Designing an antibody against the RoqA carrier domain

This site asks a binder to handle mixed chemistry: an aspartate in a glycine-containing loop lies beside helices bearing hydroxyl groups, hydrophobic side chains and arginines. The target is the carrier domain of the nonribosomal peptide synthase RoqA from Penicillium rubens.

Target sequence: KPTTEQERFVRASFATALSLNEEAIGMDDSFFALGGDSITAMRVLTLCRRRNMAISMQEFLSKNTVTLFCKHVILIQ

Starting antibody Fv: VH: EVQLLESGGGLVQPGGSLRLSCAASGFTLSKYDMAWVRQAPGKGLEWVSLLTVFNGRGYYADSVKGRFTISRDNSKNTLFLQMNRLRVEDTAVYFCVRTLDVASQVFDLWGRGTLVTVSS VL: DIQMTQSPSTLSASVGDRVTMTCRASQTIYDNLAWYQQKPGKAPKLLIYQASILASGIPSRFSGSGSGTEFTLTISSLQPDDVATYYCQQVVDGFTFGLGTKVEIK

Computed backbone of the complex, before any changes:
Amino acid sequence: KPTTEQERFVRASFATALSLNEEAIGMDDSFFALGGDSITAMRVLTLCRRRNMAISMQEFLSKNTVTLFCKHVILIQ
Amino acid sequence: EVQLLESGGGLVQPGGSLRLSCAASGFTLSKYDMAWVRQAPGKGLEWVSLLTVFNGRGYYADSVKGRFTISRDNSKNTLFLQMNRLRVEDTAVYFCVRTLDVASQVFDLWGRGTLVTVSS
Amino acid sequence: DIQMTQSPSTLSASVGDRVTMTCRASQTIYDNLAWYQQKPGKAPKLLIYQASILASGIPSRFSGSGSGTEFTLTISSLQPDDVATYYCQQVVDGFTFGLGTKVEIK
């Protein structure tokens, strides 16, 4: 279960991009094992960027769970 | 050595169908997101379709959704575009393209193109 | 839908001139912009991606800048080999291309 506002938002972003219910997104589930691809990954990155959370596509390919995303995201102004 | 070669273009009547093929050589097609981009005579570039590496999902421009299908045959290292219910506005040179890598969605390798003419 | 507006549609300049052309997105695409060069009868060639990264094998006289909604392609010293149409493309949603800027030599 998410414990921070960032984790809740990133999980919601995964759900939005994948057209899944948020509750179907485990904190340690791989985005790509859940049916994601490069197109839906860009959607996640864009949604998070609106909240000033940045991670490169290259980094997301390896840090592809909600937990890992949140550990590696950079907060920008 | 690394190249894409399209085939299957030609003249077809409105409402007809064509299947375009794109043979890849010098690299493994299934390791890249692959796409089709078209260019009507004297006009600019228009993305048509993309097939992703992860989960093999096809994506389509609104202008072709429901009419075109992208697919691949990994054993033949070949990408396809099935075009149904063709319209005059589908007349274009169709380019097969490869993305730079899985992280990038830019088109670094282009075929020479194949002309599709839809006319009565 | 993200629209891409390129200007000017046609640009005439002399060999050696510094040439700039612009691409505007209807909403922010951050740095997710590519530039392509296309010569008549040929397939397009990738010049620049991520707004400013020069693709492999592209001469250093080409450069890209910008972020958000405003982007510029610059040719520092126009050469005869640079006569072409240049297209920008957003790669955030739907891979939309601009209509192109045709570069000619006076």
């Amino acid at each position: 279960k998410p414990t921070t506002e960032q984790e809740r938002f990133v999980r919601a972003s995964f759900a939005t991009a994948l057209s899944l219910n948020e509750e179907a997104i485990g904190m340690d589930d791989s985005f790509f094992a859940l049916g994601g691809d490069s197109i839906t990954a860009m959607r996640v990155l864009t949604l998070c960027r609106r909240r000033n959370m940045a991670i490169s596509m290259q980094e997301f390919l390896s840090k592809n769970t909600v937990t890992l995303f949140c550990k590696h995201v950079i907060l920008i102004q | 050595e690394v190249q894409l070669l399209e085939s299957g273009g030609g003249l077809v009547q409105p409402g007809g169908s064509l299947r375009l093929s794109c043979a890849a050589s010098g690299f493994t097609l299934s390791k890249y997101d692959m796409a089709w981009v078209r260019q009507a005579p004297g006009k600019g570039l228009e993305w048509v379709s993309l097939l992703t590496v992860f989960n093999g999902r096809g994506y389509y421009a609104d202008s072709v959704k429901g009419r075109f299908t992208i697919s691949r045959d990994n054993s033949k290292n070949t990408l396809f575009l099935q075009m149904n219910r063709l319209r005059v506005e589908d007349t274009a040179v169709y380019f097969c393209v490869r993305t730079l890598d899985v992280a990038s969605q830019v088109f670094d390798l282009w075929g020479r193109g194949t002309l599709v003419t839809v006319s009565s | 839908d993200i629209q891409m507006t390129q200007s000017p549609s046609t640009l005439s300049a002399s060999v050696g001139d510094r040439v700039t052309m612009t691409c505007r997105a209807s909403q922010t695409i951050y740095d997710n912009l590519a530039w392509y060069q296309q010569k008549p009868g040929k397939a397009p060639k990738l010049l620049i991606y991520q707004a400013s990264i020069l693709a492999s094998g592209i001469p250093s006289r080409f450069s890209g800048s910008g972020s958000g909604t405003e982007f510029t392609l610059t040719i520092s010293s126009l050469q005869p080999d640079d006569v072409a149409t240049y297209y920008c493309q957003q790669v955030v949603d739907g891979f939309t291309f601009g209509l192109g800027t045709k570069v000619e030599i006076k």

All structures and binding outcomes here are predictions from a modeled interface, not measurements. Numbering is sequential along each chain, and antibody residues are marked heavy or light.

1. Does light V92→Y make the antibody stick better to the target? Result: No, predicted binding is far worse. In CDR-L3, the valine only grazes target M42 and T46. The tyrosine mutant cannot be placed reliably, so crowding by the ring is only a guess. The starting design stays.

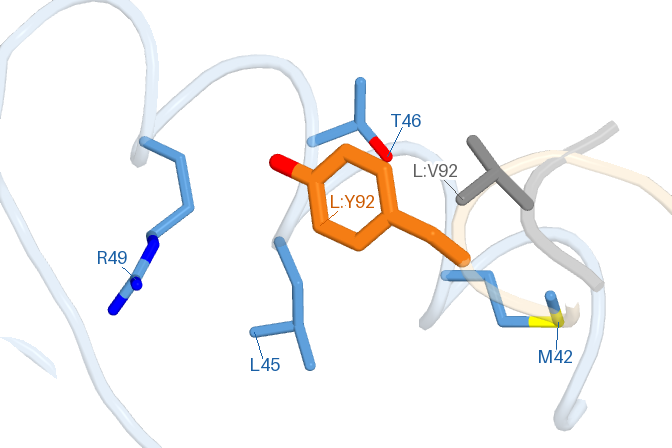
Light V92→Y near target M42, T46 and R49, with the old side chain gray, the new one orange and target residues blue. Each close-up shows one of several predicted models, with close polar atoms joined by dashes; the text counts only contacts that most of the models share.

2. Would light I53→T compromise the hold on the target? Result: Unlikely; the predicted hold stays about the same. Neither side chain makes a lasting target contact from this CDR-L2 position, which probably explains the indifference. The change is not kept.

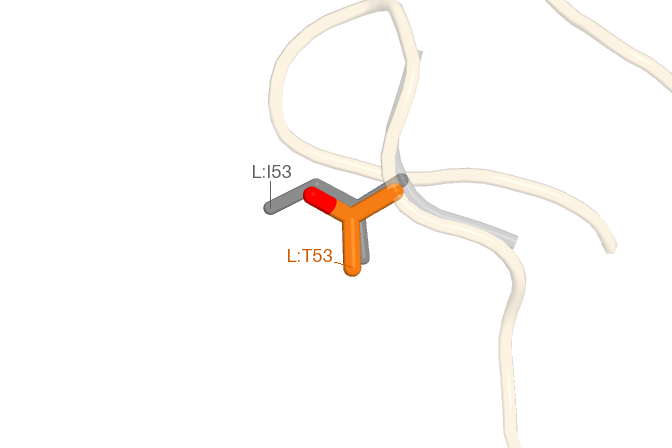
Light I53→T, with no target residue close enough to draw.

3. Does light Y30→K compromise recognition of the target? Result: Yes, predicted recognition suffers badly. The CDR-L1 tyrosine lies against target R49. Lysine also reaches that arginine but brings a positive charge close to it, so repulsion is the likely cause. Tyrosine stays.

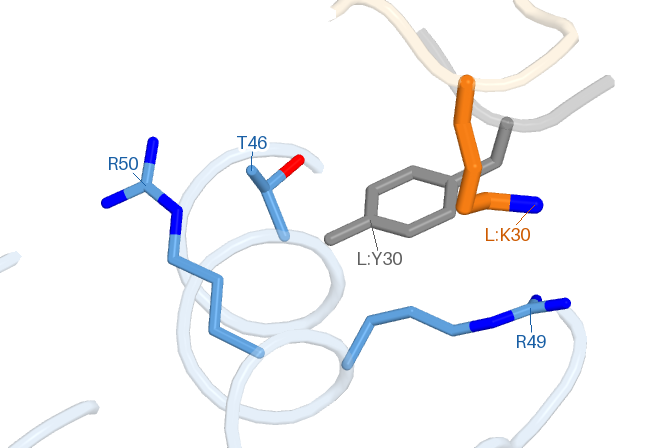
Light Y30→K near target T46, R49 and R50.

4. Is binding gained or reduced with heavy F54→M? Result: Gained, in the prediction. In CDR-H2, phenylalanine contacts target F32, D37 and L61, and methionine keeps the first two. Neighboring heavy N55 gives up hydrogen bonds to the backbone of target F32 and G36, plus packing against G35, but now touches and hydrogen-bonds to D37. The flexible methionine may let the loop settle around that aspartate. This becomes the best design so far.

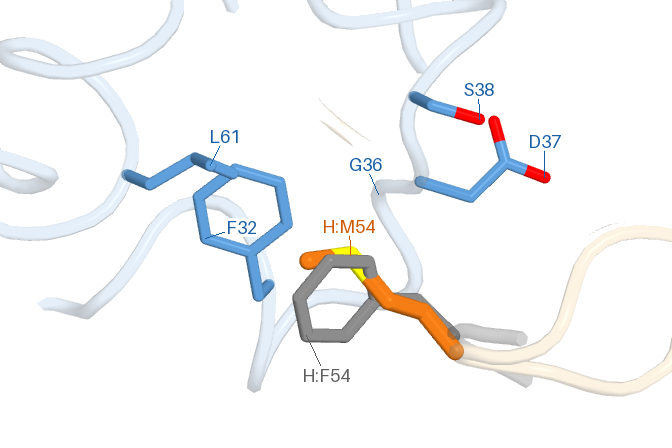
Heavy F54→M near target F32, D37 and L61.

5. Could light N32→L weaken the interaction? Result: Unlikely; it is expected to stay similar. The CDR-L1 asparagine just brushes target M42, whereas leucine rests against it. The hydrophobic pairing looks suitable but brings no clear benefit, and it is not kept.

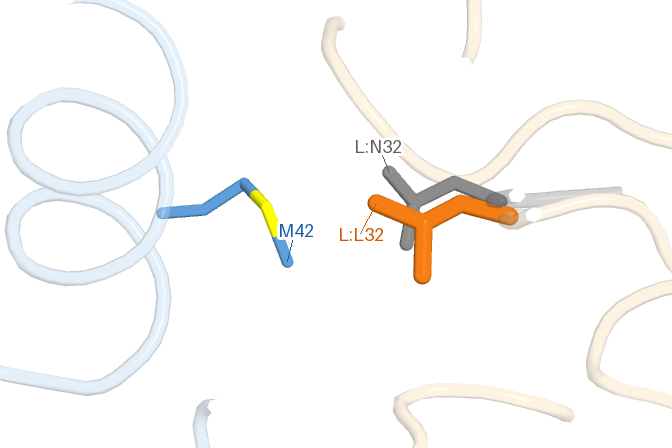
Light N32→L beside target M42.

6. Is heavy N55→F + light V92→Y favorable for binding? Result: No, it is predicted to be strongly unfavorable. Heavy N55 hydrogen-bonds to target D37 and the G35 backbone, while phenylalanine merely leans on G35. Light Y92 touches target T46 and bonds to it through its own backbone, and heavy R57 gains a salt bridge to target D37. The lost hydrogen bonds may matter, but the tyrosine alone is harmful in mutant 1, so the blame cannot be divided. Both changes are dropped.

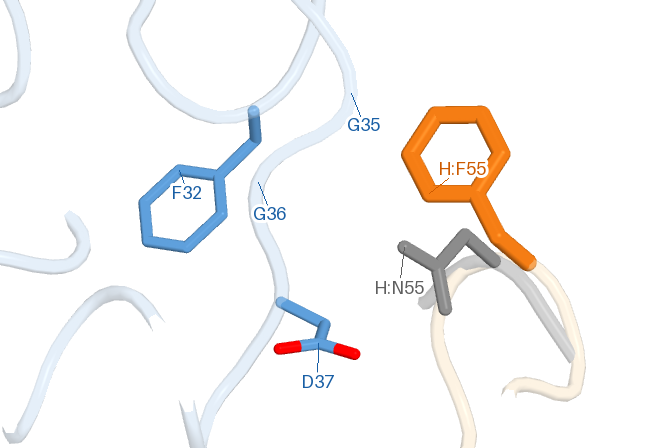
Heavy N55→F near target F32, G35, G36 and D37.

7. Does heavy T52→L make the antibody stick better? Result: No, computed binding is much worse. This CDR-H2 threonine hydrogen-bonds to target D37, which leucine can only touch. Bonds from heavy D33 to target S38 and from heavy N55 to the target G35 backbone also vanish, suggesting that the larger, nonpolar side chain disturbs a whole polar network. Threonine stays.

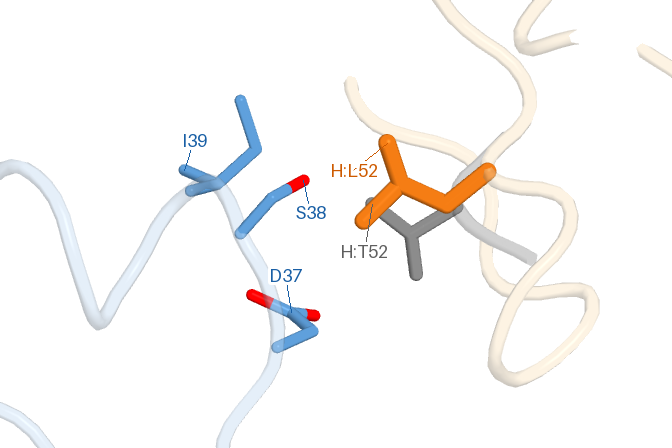
Heavy T52→L near target D37, S38 and I39.

8. Would heavy N55→S compromise the hold on the target? Result: Unlikely; the hold is predicted to tighten. Serine loses the bond to the target G35 backbone but still touches and hydrogen-bonds to D37, and heavy M54 now reaches target L61. A smaller polar side chain may allow a closer fit. This is now the best design so far.

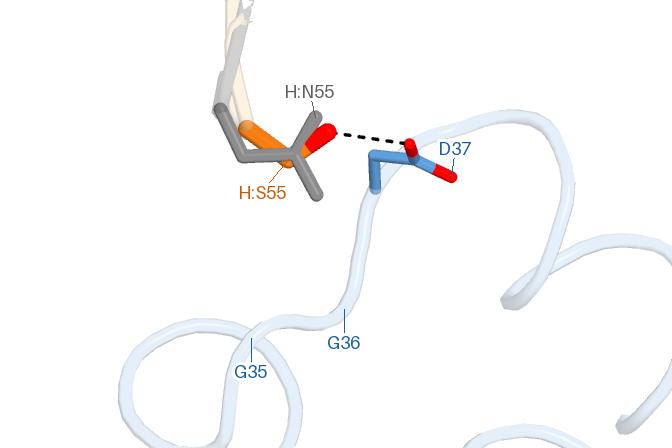
Heavy N55→S near target G35, G36 and D37.

9. Does heavy Q105→L + light D31→E compromise recognition? Result: No, predicted recognition improves. In CDR-H3, glutamine only skims the target, whereas leucine nestles against target S38 and I39. In CDR-L1, aspartate has no stable partner, but the longer glutamate forms a salt bridge with target R49. Light Y30 also gains contact with target T46, while heavy A103 loses target M57. Either change could drive the gain, and both enter the best design so far.

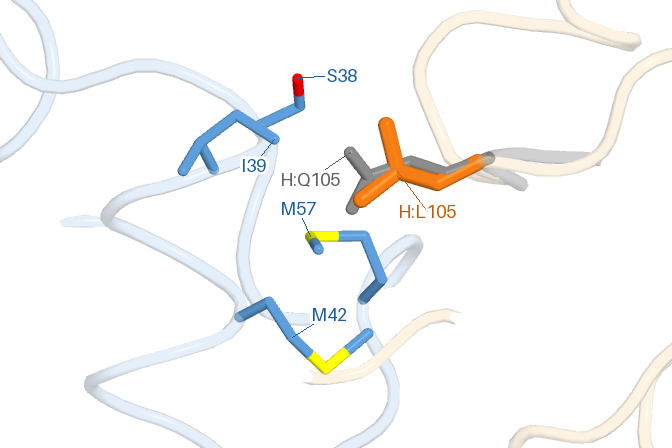
Heavy Q105→L near target S38, I39, M42 and M57.

10. Is binding gained or reduced with light Y30→F? Result: Neither; predicted binding is about unchanged. Both rings lie against target T46 and R49, and phenylalanine adds R50. The hydroxyl therefore seems dispensable, but the change is not carried forward.

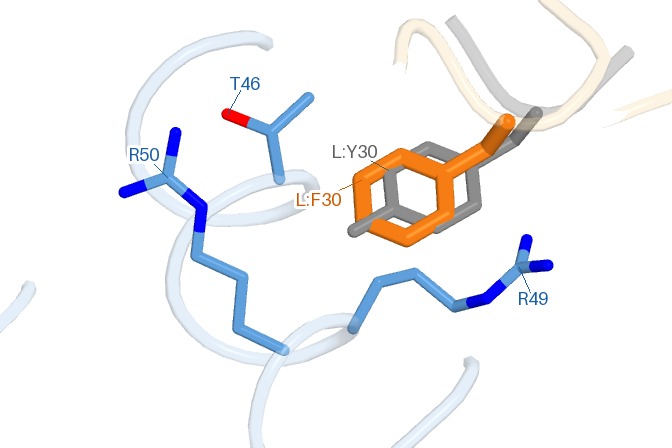
Light Y30→F near target T46, R49 and R50.

11. Could heavy L50→P + heavy A103→R weaken the interaction? Result: Yes, the predicted weakening is large. Beforehand, the CDR-H2 leucine contacts target I39 and the CDR-H3 alanine contacts target Q58. The mutant has no trustworthy bound arrangement, so its contacts offer no explanation. Proline may distort the backbone, or arginine may not fit. Neither is kept.

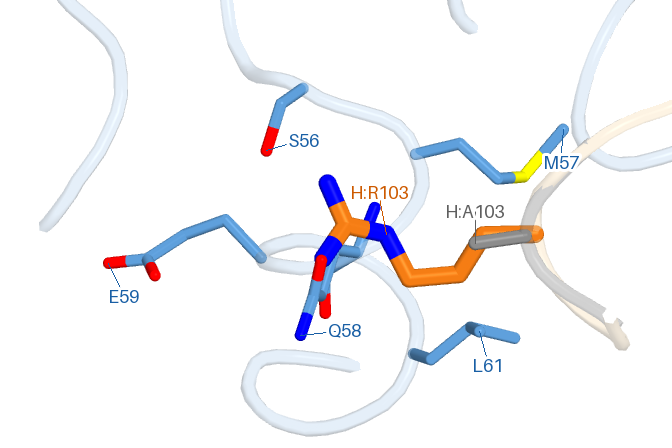
Heavy A103→R, laid onto the earlier design's pose, near target M57, Q58, E59 and L61.

12. Is light V92→Y favorable when made in the best design so far? Result: No, it is predicted to be unfavorable. Both side chains touch target T46, but the mutant loses contacts between heavy L105 and target I39, light Y30 and target T46, and light N32 and target M42. The bulky ring probably pushes the surfaces out of register. Valine stays.

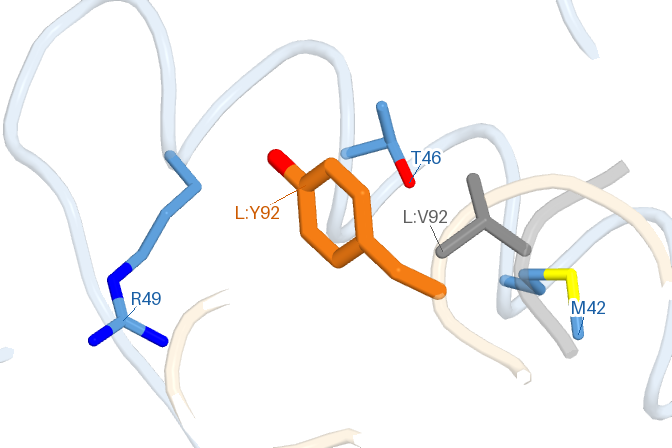
Light V92→Y near target M42, T46 and R49.

13. Does heavy D33→K make the antibody stick better? Result: No, modeled binding is worse. The CDR-H1 aspartate hydrogen-bonds to target S38, while lysine only touches it. Heavy T52 also loses its bond to target D37, and heavy L105 loses its packing against target S38 and I39. A long cation appears to be a poor substitute for a short hydrogen-bond acceptor, and it is dropped.

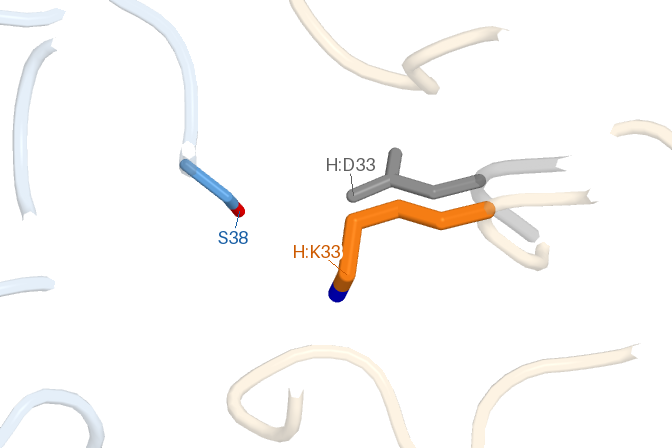
Heavy D33→K beside target S38.

14. Would heavy D33→E + light F95→W compromise the hold? Result: Yes, the hold is expected to loosen. Glutamate keeps the bond to target S38, and tryptophan keeps the CDR-L3 contact with target I39, but heavy T52 loses its bond to target D37. Extra size at either position may be responsible. Neither change is kept.

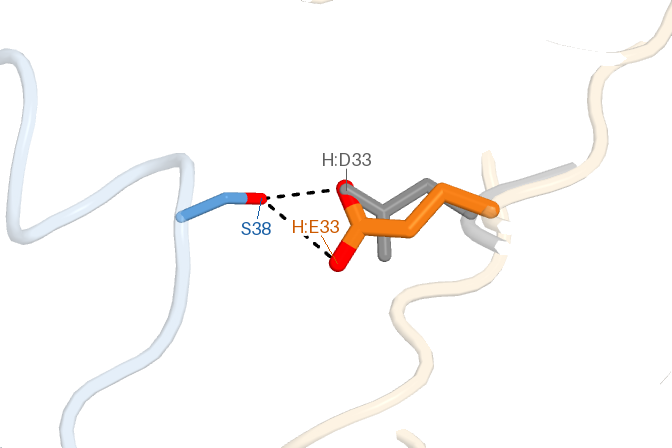
Heavy D33→E beside target S38.

15. Does heavy Y59→M + light V92→T compromise recognition? Result: Yes, predicted recognition falls sharply. In CDR-H2, methionine retains contact with target I39 but loses the tyrosine's packing and hydrogen bond with D37. Light T92 has a fainter contact with target T46 than valine does, and heavy L105 loses target S38. The missing hydrogen bond is a plausible cause, though neither change is tested alone. Both are dropped.

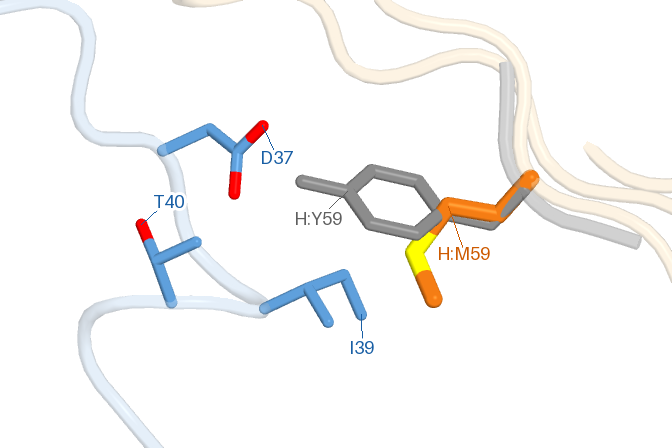
Heavy Y59→M near target D37, I39 and T40.

The best design overall is mutant 9, carrying heavy F54→M + heavy N55→S + heavy Q105→L + light D31→E. Its interface is modeled with confidence, and it is predicted to bind far better than the start.

Final sequence: VH: EVQLLESGGGLVQPGGSLRLSCAASGFTLSKYDMAWVRQAPGKGLEWVSLLTVMSGRGYYADSVKGRFTISRDNSKNTLFLQMNRLRVEDTAVYFCVRTLDVASLVFDLWGRGTLVTVSS VL: DIQMTQSPSTLSASVGDRVTMTCRASQTIYENLAWYQQKPGKAPKLLIYQASILASGIPSRFSGSGSGTEFTLTISSLQPDDVATYYCQQVVDGFTFGLGTKVEIK

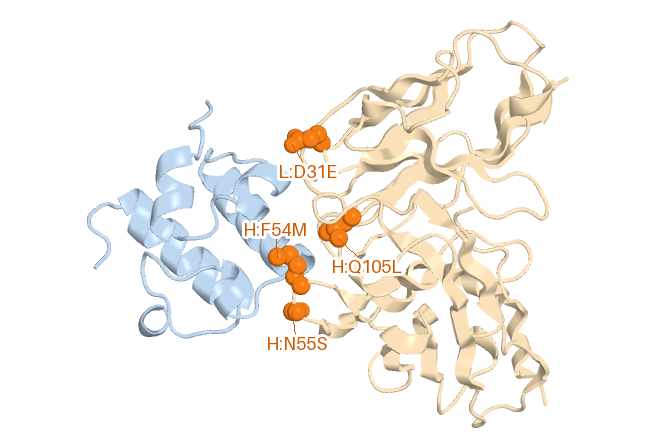
The final complex, with the target pale blue, the antibody pale orange and the side chains that differ from the start as orange spheres.

The predictions favor hydrogen-bond donors around target D37, supplied by the hydroxyls of heavy T52, S55 and Y59, and a short acceptor, heavy D33, for target S38. They favor flexible, hydrophobic heavy M54 against target F32 and L61, and hydrophobic cover for target I39 from heavy L50, Y59 and L105 and light F95. Near target R49, they favor an aromatic ring at light 30 alongside acidic light E31, although the benefit of light E31 and heavy L105 is seen only as a pair. They argue against lysine at light 30 or heavy 33, a bulky ring at light 92, and nonpolar replacements for the hydrogen-bond partners of target D37.